# Substitutions in a minibinder directed at ExoI

The target was ExoI, a succinoglycan biosynthesis protein from the Sinorhizobium/Ensifer group. The modelled site consisted mostly of loops, with some strand and helix, and mixed charged with nonpolar side chains.

Target sequence: MTRIKSAVAAGGRRAPHSARLGSASTRTIGAVLAALLMTHDAGAAEPIIGQASVIDGDTIEIAGERVQLNSVDAPEEWQVCLDERGADYRCGKESASALDAFLSASRPTRCEFAGRDRYGRFVGTCFRADGKDVNRWLIESGNAVDRDTDNKGLYASAQQTAKSNGAGIWRAQPEHACAARVGRVNRKPSC

Starting minibinder, 64 residues: MEVEEEFFEIKEEIKEAAKGKDYDRARRLLRRMRRLLDKYPGEALPYFDPAWQFVYFVERYLGQ

The two are predicted to dock like this:
């Protein structure tokens, strides 16, 4: 049996450590209130500016703060796709590497607040110092798809360009995409 | 629910099931996703080919 071993290691998140303090002899109210106030700014957030580190194809980190790229869905970091010949390629790592190269070409990165996702994470539309839209470029280069769900998507024209050019994740030929649909990559499809 | 919203919701659930090693749930969700993609031809889903790339990968990962 062939298994992909490396990228999908067991959810290695340790169980939360439950430490029950049996002592109630000391209370510090002021520190708790200050900490709560410092963390409560969810309505509108200031832009995040700095040198970006790439976490995966649609997530970056600037100054310890993670940014989800607005309207972008990249292949998972561990994901493998089919190329134009029907052979495997590491599309997740390719997308992340492409993003890193793109950001490195014009520093710093500026991420403007676009909202928070359902997990409370900063969702941003990011720009290079030269003004280029990072989110749009990822989609136009075929390194991600536009996940705007109303079909009037922010980057619909960029995605059409990527699709028309067979860029990145759009490179698979129709017969290989059909084979993926029927679940037999190494078989000649009857599509 | 729009087909795109359903696709991304199922995709997130597959990722969560796999992360939690709930492979039976991941397989059920994958079958649901296949039915979704089979129902809507490529003209109706602008990301149809990348969606099938994800399905293909998950099937291989689960040993199907």
């Amino acid at each position: 049996m062939t298994r992909i071993k490396s990228a999908v290691a067991a959810g290695g998140r340790r169980a939360p450590h439950s430490a029950r303090l049996g002592s109630a002899s000391t209370r510090t109210i002021g520190a708790v209130l200050a900490a709560l106030l410092m963390t409560h700014d969810a309505g509108a957030a200031e832009p995040i500016i700095g040198q970006a580190s790439v976490i995966d194809g649609d997530t970056i980190e600037i100054a310890g703060e993670r940014v989800q790229l607005n309207s972008v869905d990249a292949p998972e970091e561990w994901q493998v796709c089919l190329d134009e010949r029907g052979a495997d390629y590491r599309c997740g790592k390719e997308s992340a590497s492409a993003l890193d190269a793109f950001l490195s070409a014009s520093r710093p990165t500026r991420c403007e607040f676009a909202g928070r996702d359902r997990y409370g994470r900063f969702v941003g539309t990011c720009f290079r110092a030269d003004g280029k839209d990072v989110n749009r470029w990822l989609i136009e280069s075929g390194n991600a798809v536009d996940r705007d769900t109303d079909n009037k998507g922010l980057y619909a024209s960029a995605q059409q360009t990527a699709k028309s050019n067979g860029a990145g994740i759009w490179r698979a030929q129709p017969e290989h995409a059909c084979a993926a649909r029927v679940g037999r990559v190494n078989r000649k499809p009857s599509c | 629910m729009e087909v795109e919203e359903e696709f991304f919701e199922i995709k997130e659930e597959i990722k969560e099931a796999a992360k939690g090693k709930d492979y039976d749930r991941a397989r059920r969700l994958l079958r649901r996703m296949r039915r979704l993609l089979d129902k809507y031809p490529g003209e109706a889903l602008p990301y149809f080919d990348p969606a099938w790339q994800f399905v293909y990968f998950v099937e291989r990962y689960l040993g199907q």

All structures and effects on binding were computed from predictions of the interface, and none was measured. Each variant was compared with its parent sequence, the best design up to that point.

## 1. Glu4Pro/Glu5Met

In the binder's first helix, Glu4 rested against target Thr149, which Glu5 only grazed. The variant was predicted to keep its affinity, and the parent sequence was retained. Both new residues brushed target Thr149, and Met5 also reached target Arg147. The binder shifted, and its Asp38 lost a salt bridge to target Arg181. Proline may have been tolerated because it lay near the start of the helix.

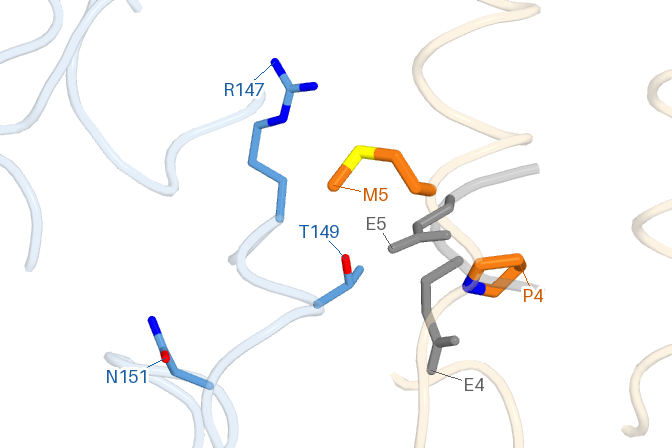
Glu4Pro/Glu5Met near target Arg147, Thr149 and Asn151, with old side chains gray, new ones orange and target residues blue. These views use one predicted model apiece and draw its polar contacts as dashes; a bond that most other predictions lack is treated as absent in the text.

## 2. Tyr47His/Gln53Asn

Binder loop residue Tyr47 lay against target Val145, while Gln53 in the third helix contacted target Cys81 and Leu82 and hydrogen-bonded to the latter's backbone. Relative to the parent sequence, the pair made a poorer predicted binder and was dropped. No reliable binding pose emerged. Histidine's polarity or asparagine's shorter reach could have been responsible.

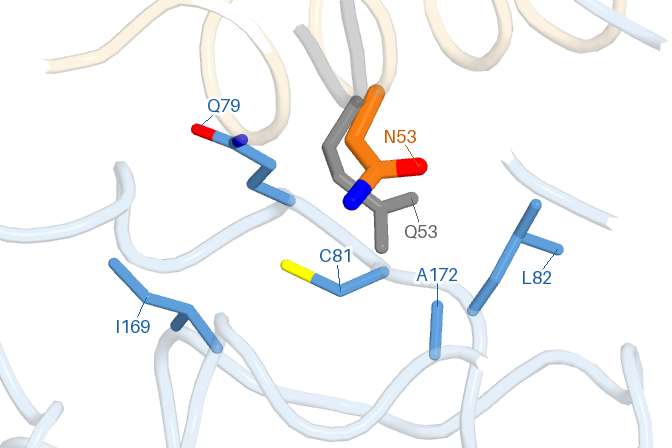
Gln53Asn near target Gln79, Cys81 and Leu82.

## 3. Glu59Tyr

Glu59, in the binder's third helix, made marginal contact with target Gly183. The variant was modelled as a far weaker binder and was discarded. It could not be placed with confidence, and the slight original contact did not explain the loss.

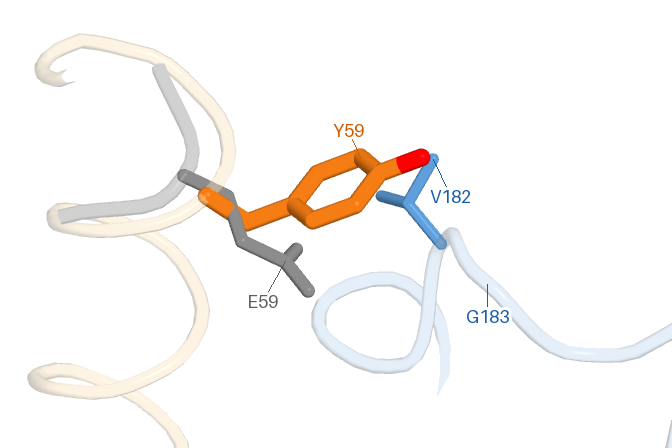
Glu59Tyr beside target Val182 and Gly183.

## 4. Glu4Ser/Phe54Tyr

Binder Glu4 contacted target Thr149, and Phe54 in the third helix skimmed target Glu76 and Gln79. With these substitutions, the binder ranked alongside the parent sequence in predicted binding, so neither was kept. Both new side chains touched the target only lightly. Binder Val58 gained contact with target Trp78, perhaps offsetting packing lost at target Cys81 and Leu82.

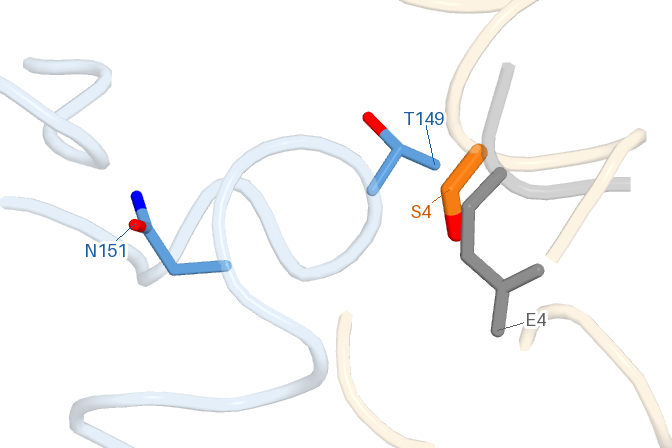
Glu4Ser near target Thr149 and Asn151.

## 5. Tyr47Phe

This substitution removed the hydroxyl from the binder ring that lay against target Val145. The result was a far stronger predicted binder, which became the parent sequence. Phe47 kept that contact, although binder Asp38 lost its salt bridge to target Arg181. A plain aromatic ring probably suited the nonpolar valine better, since burying a hydroxyl without a partner is costly.

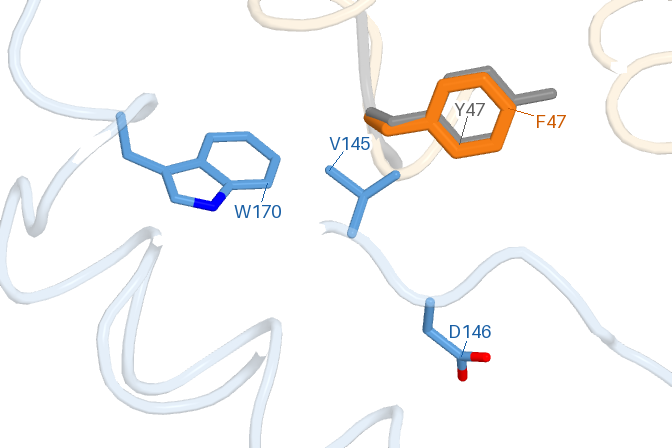
Tyr47Phe with target Val145, Asp146 and Trp170.

## 6. Pro46Tyr

Pro46, in the same binder loop, lightly touched target Gln159 and Trp170. The substitution appeared to hurt modelled binding severely and was rejected. Tyr46 nevertheless contacted target Asp146 and Gln159 and hydrogen-bonded to the aspartate. Proline's restraint of the loop beside Phe47 may have been worth more than these added contacts.

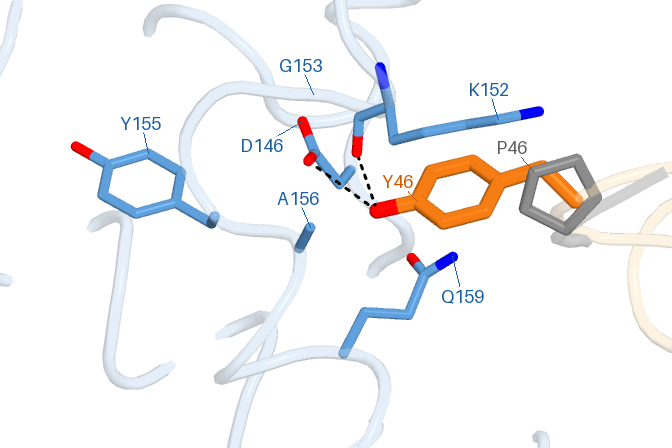
Pro46Tyr near target Asp146, Tyr155 and Gln159.

## 7. Glu16Trp/Trp52Thr

Glu16 in the binder's first helix hydrogen-bonded to target Tyr119, and Trp52 in the third lay against target Arg181. The variant was predicted to lose much affinity and was set aside. Each new residue packed against the same partner, but the Tyr119 hydrogen bond disappeared, as did one from binder Arg34 to the Arg181 backbone. A new salt bridge between binder Glu12 and target Arg121 evidently did not compensate. Either substitution could have caused the decline.

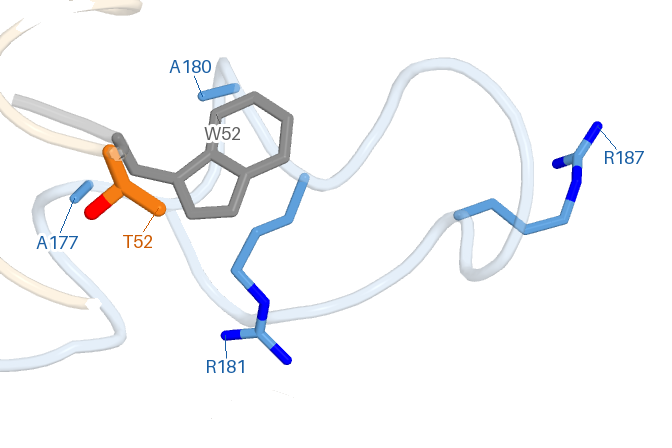
Trp52Thr near target Ala177, Ala180 and Arg181.

## 8. Lys11Arg/Arg34Glu

Lys11 in the binder's first helix formed salt bridges with target Asp73 and Glu76, and Arg34 in the second hydrogen-bonded to the backbone of target Arg181. Relative to the parent sequence, the pair made a much poorer predicted binder and was dropped. The pose was uncertain. Glutamate could not have donated the hydrogen bond that Arg34 did, but the bulkier Arg11 might also have fitted badly.

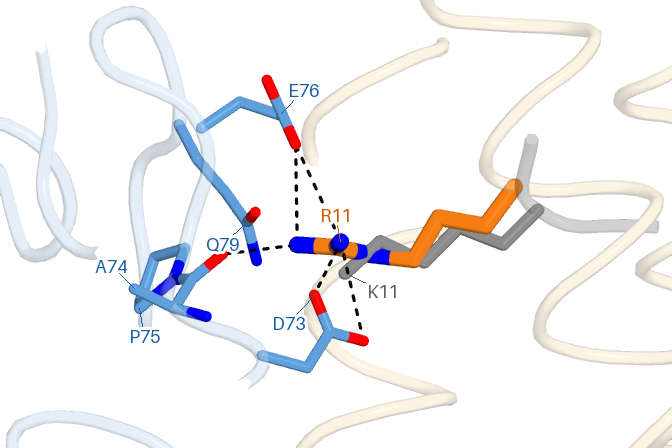
Lys11Arg beside target Asp73 and Glu76.

## 9. Phe8Glu/Phe57Val

Phe8 in the binder's first helix rested on target Asp73 and Arg147, while Phe57 in the third covered target Trp78, Gln79 and Val80. The variant was computed to be a far weaker binder and was discarded. No dependable pose was obtained. Repulsion between Glu8 and target Asp73 was a plausible cause, although the valine's effect was not isolated.

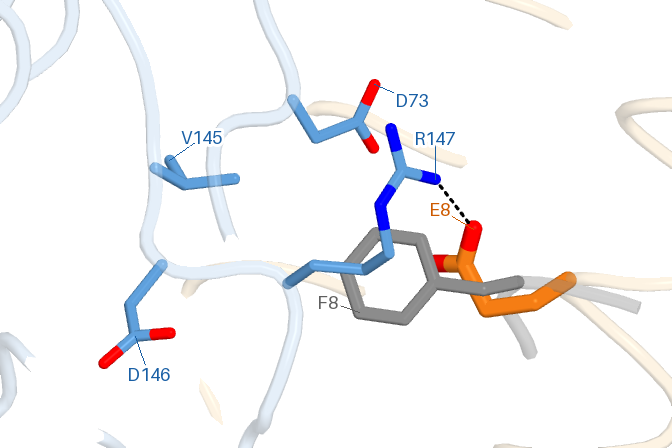
Phe8Glu near target Asp73, Val145 and Arg147.

## 10. Ala18Leu/Phe57Trp

Ala18 in the binder's first helix had no consistent target contact, whereas Phe57 lay across target Trp78, Gln79 and Val80. With both substitutions, the design ranked above the parent sequence in predicted binding and replaced it. Trp57 kept those contacts, reached target Glu76 and hydrogen-bonded to the Trp78 backbone. Binder Phe54 also settled against Glu76. Leu18 still lacked a steady partner, but a contribution from it could not be excluded.

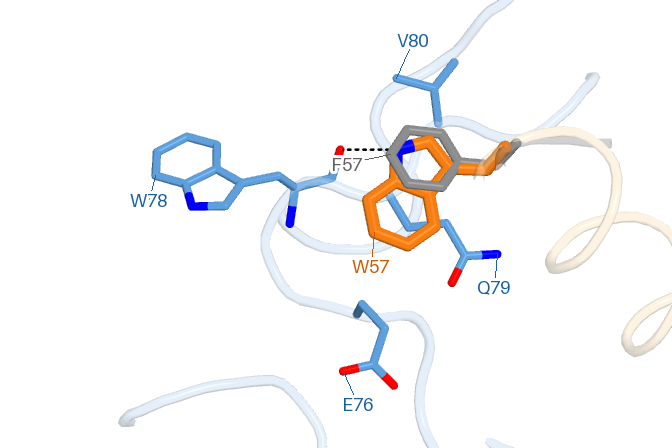
Phe57Trp with target Glu76, Trp78, Gln79 and Val80.

## 11. Phe47Asp

Binder Phe47 sat against target Val145. The variant suffered a large predicted loss of affinity and was rejected. Asp47 made no stable target contact and the binder shifted, although its Tyr56 gained a hydrogen bond to target Asp88. A short, charged side chain probably could not replace a ring on this nonpolar patch.

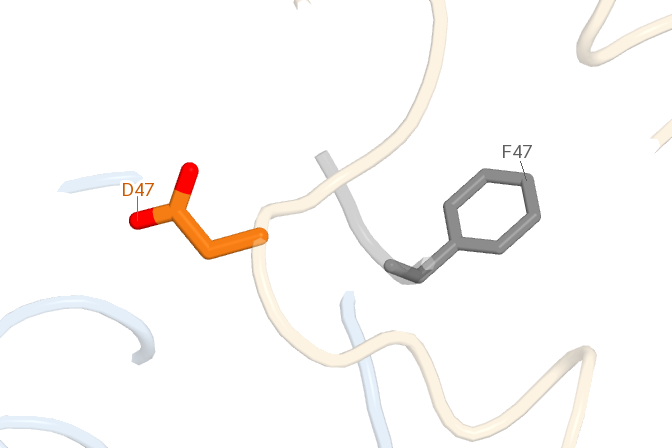
Phe47Asp, with the old binder overlaid on the new pose and no target residue near enough to draw.

## 12. Gln53Val

Binder Gln53 contacted target Cys81 and Leu82 and hydrogen-bonded to the Leu82 backbone. Relative to the parent sequence, valine made a far poorer predicted binder and was not kept. Of those contacts, only Cys81 remained. Binder Phe54 also left target Glu76, and binder Trp57 lost its hydrogen bond. Valine apparently lacked the reach and polar tip this position needed.

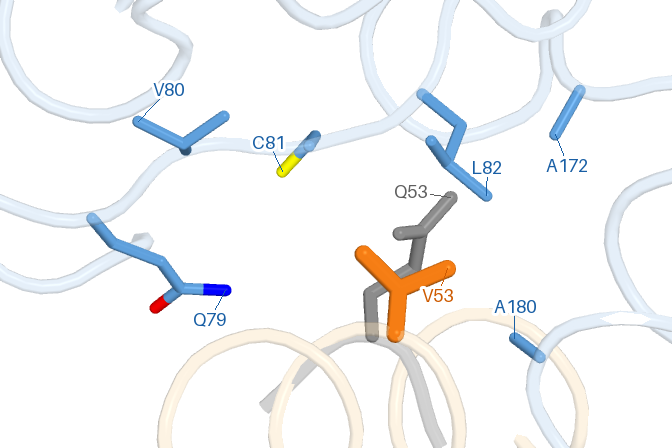
Gln53Val near target Cys81, Leu82 and Ala172.

## 13. Phe47Glu/Gln53Asn

Binder Phe47 contacted target Val145, and Gln53 engaged target Cys81 and Leu82. The variant was modelled as a much weaker binder and was discarded. Its placement was unresolved. Charge at position 47 and shortening at 53 both resembled earlier unfavorable changes, but their effects could not be separated.

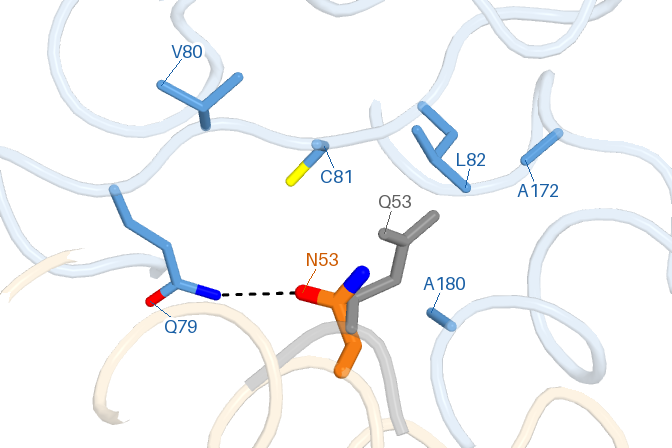
Gln53Asn with target Val80, Cys81 and Leu82.

## 14. Glu4Ser

In this parent sequence, binder Glu4 only grazed target Thr149. With serine, the binder was expected to bind about equally well, and the parent sequence stood. Ser4 touched that threonine just as lightly, which probably explained the tolerance. Elsewhere, binder Tyr56 gained a hydrogen bond to target Asp88.

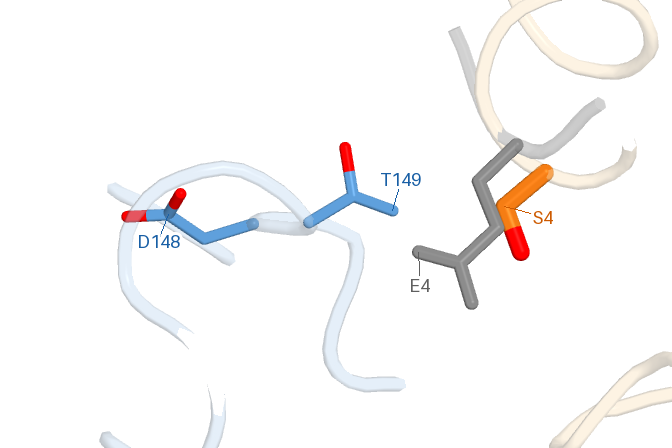
Glu4Ser beside target Asp148 and Thr149.

## 15. Gln53Asp

This substitution replaced the binder amide that hydrogen-bonded to the backbone of target Leu82. The result was a far weaker predicted binder, which was dropped. In a shifted pose, binder Asp53 and Asp49 formed salt bridges with target Arg181. Binder Lys11 lost its bridge to target Glu76, and binder Phe47 and Phe54 lost packing. The new charge pairs seemingly could not replace the original arrangement.

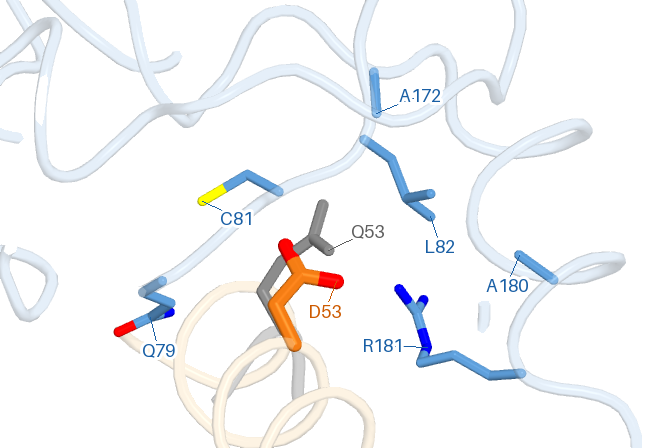
Gln53Asp near target Cys81, Leu82 and Arg181.

## 16. Glu4Ser/Trp57Ala

Binder Glu4 brushed target Thr149, while Trp57 contacted target Glu76, Trp78, Gln79 and Val80 and hydrogen-bonded to the Trp78 backbone. The pair appeared to help modelled binding and was carried forward. Ser4 hydrogen-bonded to Thr149, and Ala57 retained contact with Gln79 and Val80. Binder Leu18 and Phe54 now lay against target Trp78, with Phe54 leaving Glu76, and binder Phe47 took over from Glu5 in packing against Thr149. Since Glu4Ser alone had been neutral, the gain probably required the alanine, which may have let neighboring side chains approach more closely.

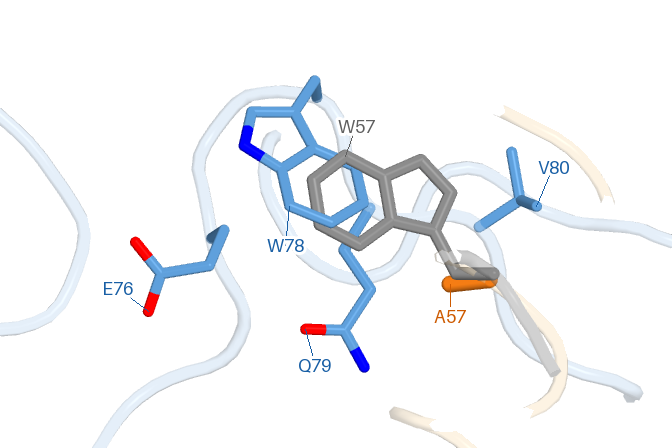
Trp57Ala with target Glu76, Trp78, Gln79 and Val80.

## The resulting design and the preferences of ExoI

Variant 16 was the best design. It carried Glu4Ser/Ala18Leu/Tyr47Phe/Phe57Ala relative to the start and was predicted to bind far better.

Final sequence: MEVSEEFFEIKEEIKEALKGKDYDRARRLLRRMRRLLDKYPGEALPFFDPAWQFVYAVERYLGQ

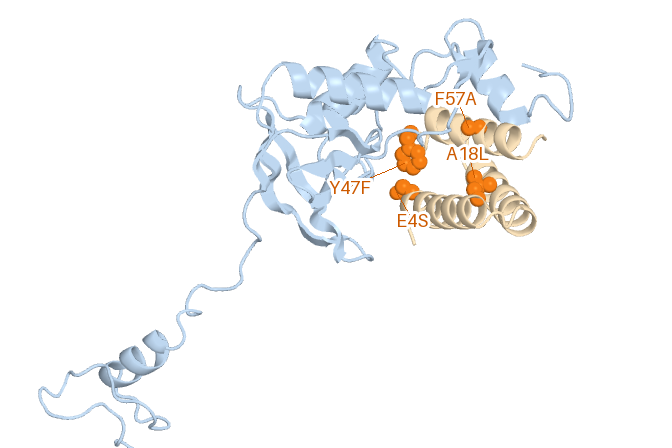
The final complex, with the target pale blue, the binder pale orange and side chains that differ from the start as orange spheres.

The predictions most clearly favored a nonpolar aromatic ring at binder position 47, against target Val145, and glutamine at 53, reaching the backbone of target Leu82. They also favored binder Pro46 and Glu59 over tyrosine, despite their modest contacts. Evidence for retaining the binder's aromatic Phe8 and Trp52, hydrogen-bonding Glu16 and Arg34, and Lys11 opposite target Asp73 and Glu76 came only from paired substitutions.

Binder position 4 was permissive, and position 57 did not need bulk: alanine served well alongside Ser4, with Leu18 and Phe54 covering target Trp78. The predictions disfavored acidic residues at binder position 47, shorter side chains at 53, and trading established packing and backbone hydrogen bonds for new salt bridges.